A minibinder for an acidic surface of SGF29

An acidic protein surface poses a problem of exchange: its carboxylates are well hydrated, and a partner that covers them must make up for the water it displaces. The site studied here, on the C-terminal domain of the SAGA complex subunit SGF29 from Saccharomyces cerevisiae, combined loops rich in aspartate and glutamate with tyrosines and threonines. The binder was a 63-residue protein with two helices. All structures and mutational effects came from computation, and none was measured in the laboratory.

Target sequence: PNAPILVGSEVAYKPRRGSADGEWIQCEVLKVVADGTRFEVRDPEPDELGNSGKVYKCNRKELLLIPPGFPTKNYPPGTKVLARYPETTTFYPAIVIGTKRDGTCRLRFDGEEEVDKETEVTRRLVLPSPTALAN

Starting binder, the initial baseline: NRERRRIRKRIILFYLEIQRVLRERINRLREQPDSEANNEMLIYYRRLYLEARRMALEIMAMQ

The two are predicted to dock like this:
């Protein structure tokens, strides 16, 4: 149903064991092996010297595809999502407040306590939450 | 407990905001001509950026 994850795909990679509602890191797929069941992904953040980032070996369960195209379906207000925090490569839980005319999502990131603070994130960088938040 | 989890989330957001600010500074430096001083500052800001990201990830893993 979703586009396949191929070499060059942008993905959100889960770097730590734990809840799927935690932090995910944007990576690029470098290799697809074992008939599409195992992957190597590269962290886009360079080291302090500017050299290429760390490579992780992982399986499909640790990846969410970041769609290459422009999604057409808007999220209803209240939807739980994983969205890339601005100017970072970290996907972090948020709640959709609304959608602007151009498709940009108005979000409230998990843990934000400033009254009425919203963060705008481009629709392509807002992914469905893989699970409901555990309480 | 719930108060500790709420505090952890606020700290995570703080480190994410630090990453945002440092990215802007790194981008600005990369737009300037290369120099030994600029390269030293880039190393410093990248180190701080990576540390902030590591801190956020470590706090999340404690949850």

With histidine in place of Tyr49, asparagine in place of Arg53 and histidine in place of Glu58, all on the second helix, the first mutant was expected to bind about as well as the baseline. It lost the Arg53 salt bridge to target Asp43, and position 49 moved its hydrogen bond from target Glu45 to the backbone of target Glu87. The whole binder shifted, and new salt bridges to target Asp21 may have compensated. The baseline was kept.

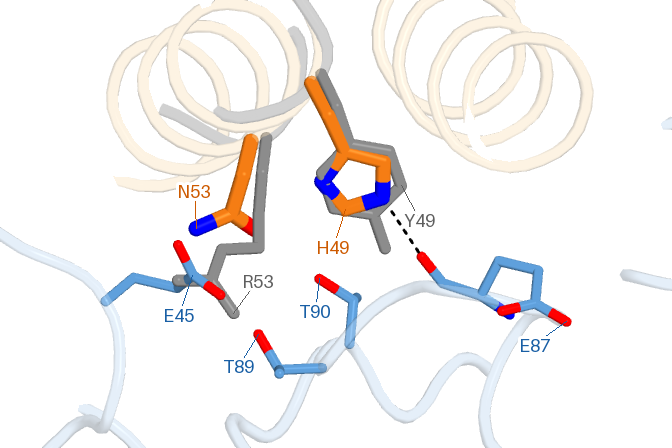
Asparagine in place of Arg53 and histidine in place of Tyr49, with the old binder overlaid on the new pose, old side chains gray, new ones orange and target Glu45, Glu87, Thr89 and Thr90 blue. Here and below, any dashes link polar atoms that lie close in one sampled model; the discussion ignores those that don't recur across predictions.

Asparagine in place of Lys9, with histidines in place of Arg23 and Ile43, was expected to give a stronger binder. On the first helix, Asn9 gave up a salt bridge to target Asp110 and only grazed target Glu23 and Tyr92. His23 lost a bridge to target Glu45 but hydrogen-bonded to the side chain of target Glu87, while His43 left target Glu48 and Leu49. New contacts elsewhere, including a bridge from binder Arg8 to target Glu23, may have outweighed the losses. This mutant became the baseline.

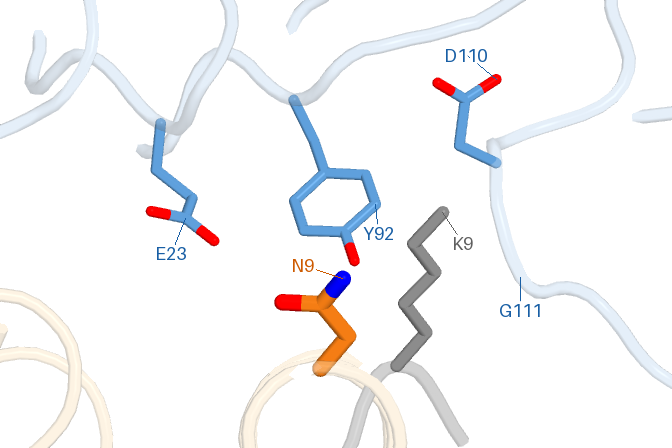
Asparagine in place of Lys9, with target Glu23, Tyr92, Asp110 and Gly111.

A mutant with glutamine in place of Asn9 and leucine in place of Ala56 was expected to be a slightly stronger binder. Longer by one methylene, Gln9 hydrogen-bonded to target Tyr92 and rested against target Gly111, which suggested that the amide needed the extra reach. Leu56 brushed target Thr90, and binder His23 and Asn27 gained hydrogen bonds to target Glu87. Both mutations were carried forward.

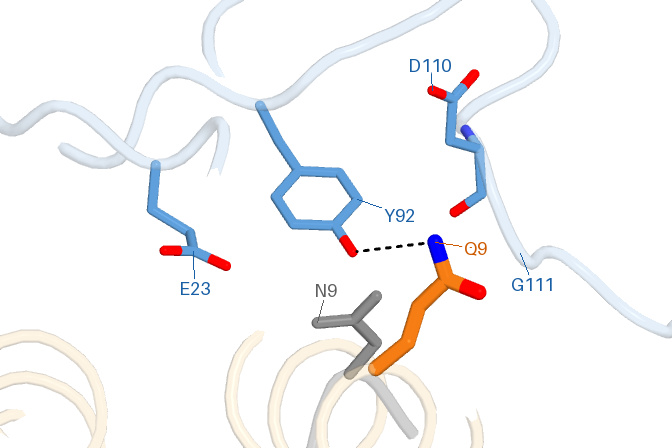
Glutamine in place of Asn9, with target Glu23, Tyr92, Asp110 and Gly111.

Isoleucine in place of Arg20, arginine in place of Glu24 and threonine in place of Asn27 left predicted binding about the same. Arg24 turned a like-charge approach to target Glu87 into a salt bridge. However, Thr27 lost the hydrogen bond to that glutamate, and Ile20 no longer lay against target Tyr85 and Pro86. Gains and losses plausibly cancelled, and the baseline stood.

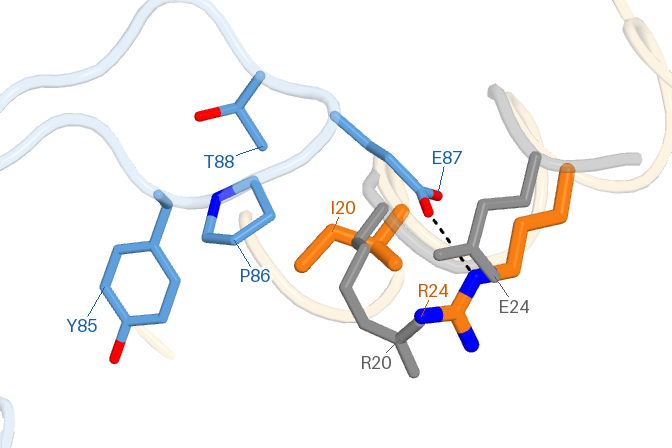
Isoleucine in place of Arg20 and arginine in place of Glu24, with target Tyr85, Pro86, Glu87 and Thr88.

For arginine in place of His23, histidine in place of Leu50 and glutamine in place of Met62, the expected binding was essentially unchanged. Arg23 exchanged hydrogen bonding with target Glu87 for a salt bridge to target Glu45, perhaps an even trade. His50 stayed against target Asp47 and Glu48 but left Glu45, and Gln62 preserved a backbone hydrogen bond to target Arg16. The mutant was set aside.

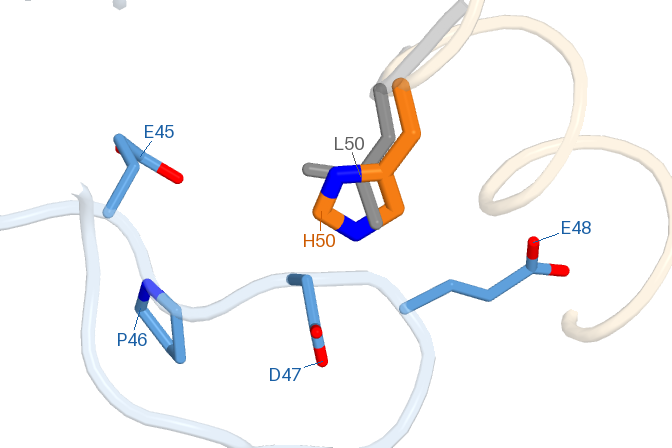
Histidine in place of Leu50, with target Glu45, Pro46, Asp47 and Glu48.

Lysine in place of Gln9 and glutamine in place of Arg53 were expected to make a weaker binder. Lys9 bridged to target Asp110 at the cost of the hydrogen bond to target Tyr92. Arg53 had paired with target Asp43, lain against Glu45 and hydrogen-bonded to Thr89, whereas the shorter, neutral glutamine only skimmed that region. The new ion pair apparently did not cover these losses.

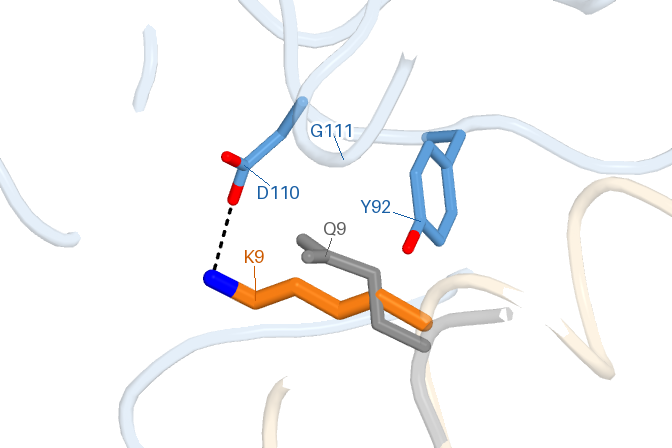
Lysine in place of Gln9, with target Tyr92, Asp110 and Gly111.

When lysine in place of Gln9 and glutamine in place of Arg53 were joined by arginine in place of His23, a weaker binder than the baseline was again expected. Positions 9 and 53 behaved much as before. Arg23 bridged to target Glu45 and kept a hydrogen bond to the backbone of target Glu87, but this added positive charge did not rescue the combination.

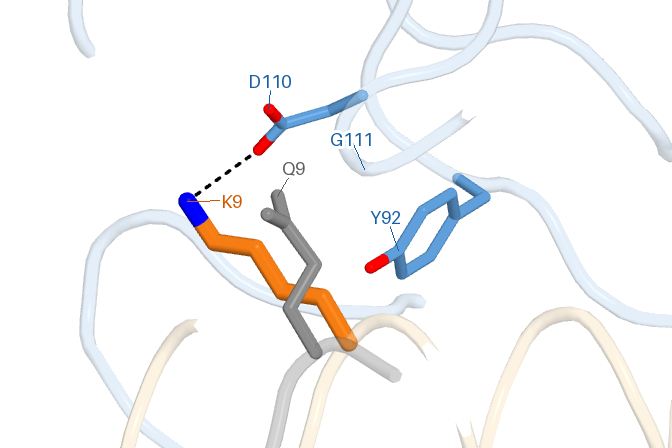
Lysine in place of Gln9 in the Arg23 mutant, with target Tyr92, Asp110 and Gly111.

The mutant carrying leucine in place of Tyr15, isoleucine in place of His43 and glutamine in place of Met62 was expected to be a slightly stronger binder. Positions 15 and 43 had no persistent contact before or after, and position 62 kept its backbone hydrogen bond to target Arg16. Binder Leu56 settled against target Thr90, but the contacts otherwise left the gain unexplained. All three mutations entered the baseline.

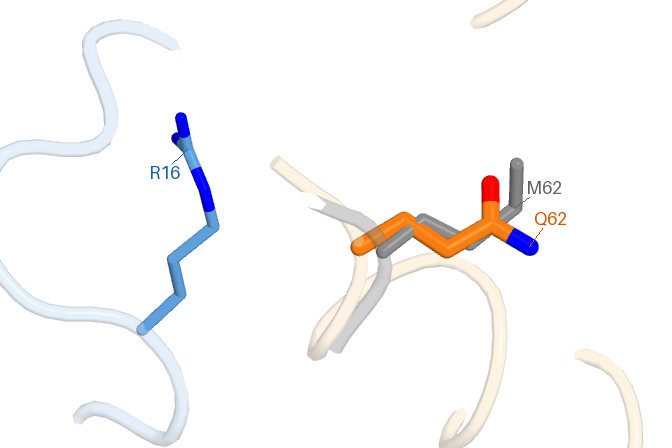
Glutamine in place of Met62, with target Arg16.

With lysine in place of Gln9 and methionine in place of Arg53, the design was expected to be a weaker binder. Lys9 again traded target Tyr92 for Asp110. Met53 found nonpolar contact with target Ile25, but a thioether could not reproduce the guanidinium's bonds to target Asp43 and Thr89. Either mutation, or both, could have been responsible.

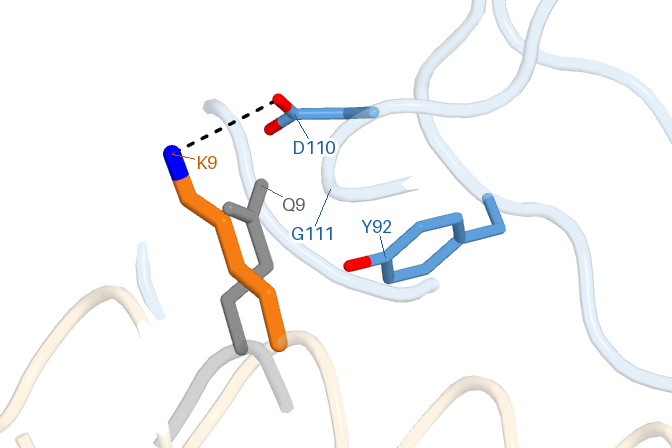
Lysine in place of Gln9 in the Met53 mutant, with target Tyr92, Asp110 and Gly111.

Tryptophan in place of Gln9, histidine in place of Gln19 and phenylalanine in place of Arg53 were expected to yield a far weaker binder. This mutant could not be placed reliably on the target, so its contacts were unknown. Bulky rings may have fitted poorly where flexible polar side chains had met target Tyr92, Thr88 and Asp43.

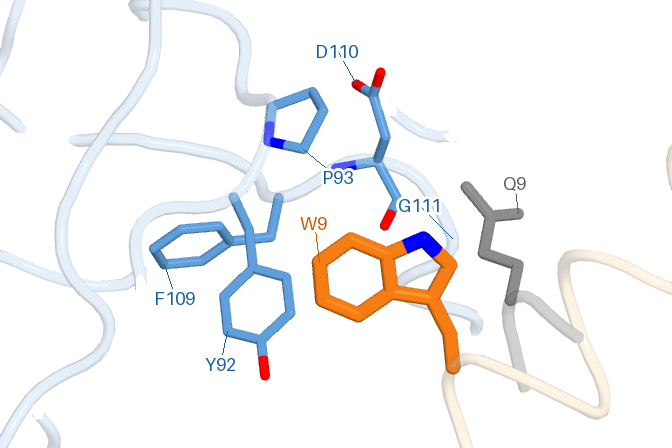
Tryptophan in place of Gln9, with target Tyr92, Pro93, Phe109, Asp110 and Gly111.

From leucine in place of Gln9, histidine in place of Arg20 and aspartate in place of Gln62, a weaker binder was expected. Leu9 could not supply the amide's hydrogen bonds to target Tyr92 and the Asp110 backbone, and Asp62 lost hold of target Arg16 despite their opposite charges. His20 still covered target Tyr85, Pro86 and Glu87, so lost hydrogen bonding, here and elsewhere, seemed the likelier cause.

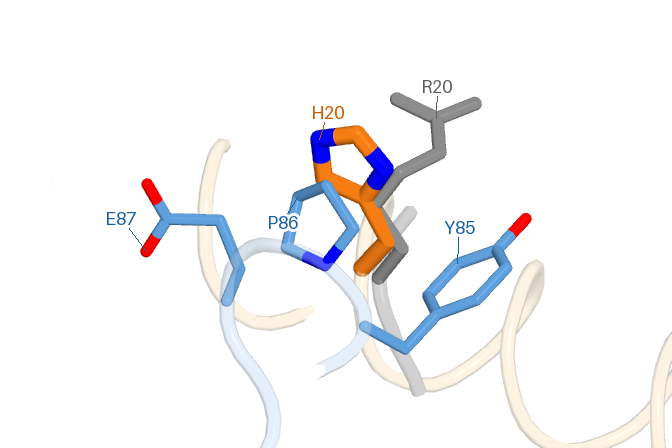
Histidine in place of Arg20, with target Tyr85, Pro86 and Glu87.

Glutamine in place of Glu17, isoleucine in place of Glu24 and glutamate in place of Ala37 gave a mutant expected to bind much like the baseline, which was retained. Ile24 stayed against target Glu87 without the like charge, a relief possibly offset by lost hydrogen bonds, including that from binder Glu17 to target Tyr85. Position 37 did not engage the target in either form.

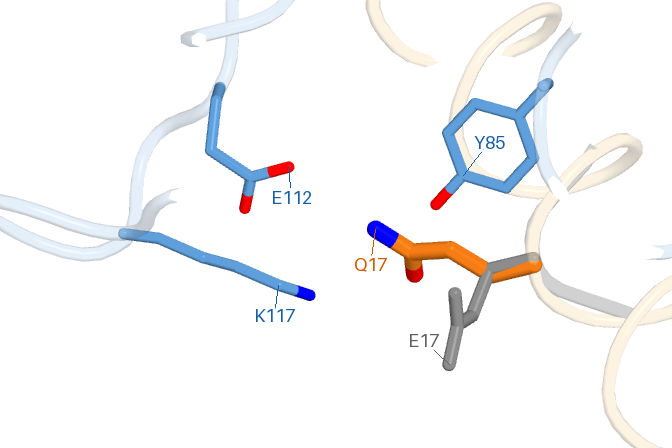
Glutamine in place of Glu17, with target Tyr85, Glu112 and Lys117.

Arginine in place of His23, glutamate in place of Arg30 and methionine in place of Gln62 were expected to produce a weaker binder. Arg23 gave up hydrogen bonding to target Glu87 and paired with target Glu45, while binder Arg46 lost its own bridge there, suggesting competition for one carboxylate. Met62 kept the backbone bond to target Arg16. Glu30 made no lasting contact, although its charge may have been unfavorable near an acidic surface.

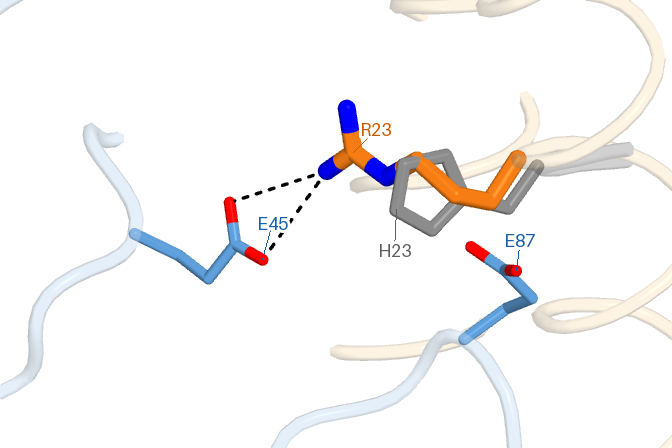
Arginine in place of His23, with target Glu45 and Glu87.

A mutant with asparagine in place of Gln9, tyrosine in place of Gln19 and asparagine in place of Arg46 was expected to be a far weaker binder. Tyr19 added hydrogen bonds to target Thr89, but Asn9 scarcely reached target Tyr92. Asn46 lost the bridge to target Glu45 and the hydrogen bond to the backbone of target Pro46, and binder Leu50 came away from target Glu45 and Asp47. Shortening side chains on both helices probably cost more than the tyrosine supplied.

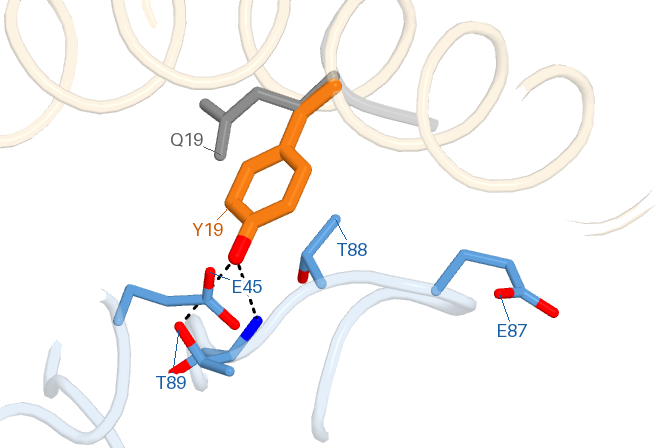
Tyrosine in place of Gln19, with target Glu45, Glu87, Thr88 and Thr89.

The best design was therefore the baseline set by the eighth mutant, expected to be a far stronger binder than the start. It carried glutamine in place of Lys9, leucine in place of Tyr15, histidine in place of Arg23, leucine in place of Ala56 and glutamine in place of Met62, with position 43 back to isoleucine.

Final sequence: NRERRRIRQRIILFLLEIQRVLHERINRLREQPDSEANNEMLIYYRRLYLEARRMLLEIMAQQ

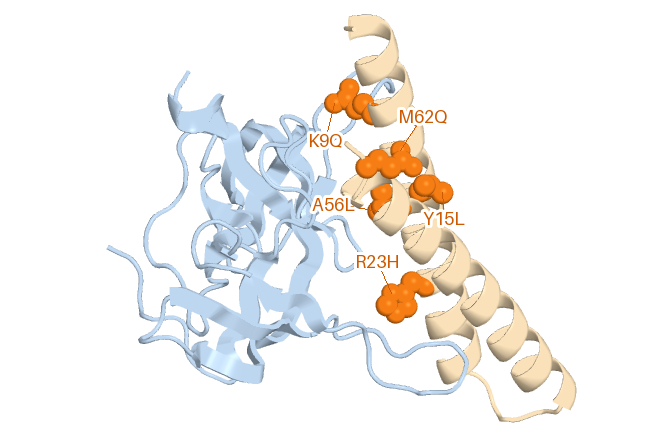
The final complex, with the target pale blue, the binder pale orange and side chains that differ from the start as orange spheres.

Overall, the predictions favored nonpolar packing bordered by polar groups of suitable reach. Binder Ile12, Leu13 and Leu16 covered target Tyr92, while binder Leu56, Leu57 and Met60 covered the patch around target Ile25 and Thr90, though of these only position 56 was varied. On the first helix, the favored arrangement was glutamine at 9 for target Tyr92 and the Asp110 backbone, with histidine at 23 and asparagine at 27 hydrogen-bonding to target Glu87. On the second, it was arginines at 46 and 53 for target Glu45 and Asp43.

The predictions disfavored every mutant that replaced Gln9, whether with a shorter, charged, aliphatic or aromatic residue. Because mutations came in groups, such assignments remained inferences, especially for Arg53, whose loss was tolerated once in a shifted pose. Positions 17 and 24 appeared more forgiving. Even on this acidic target, the modelled results argued against adding salt bridges at the expense of existing hydrogen bonds.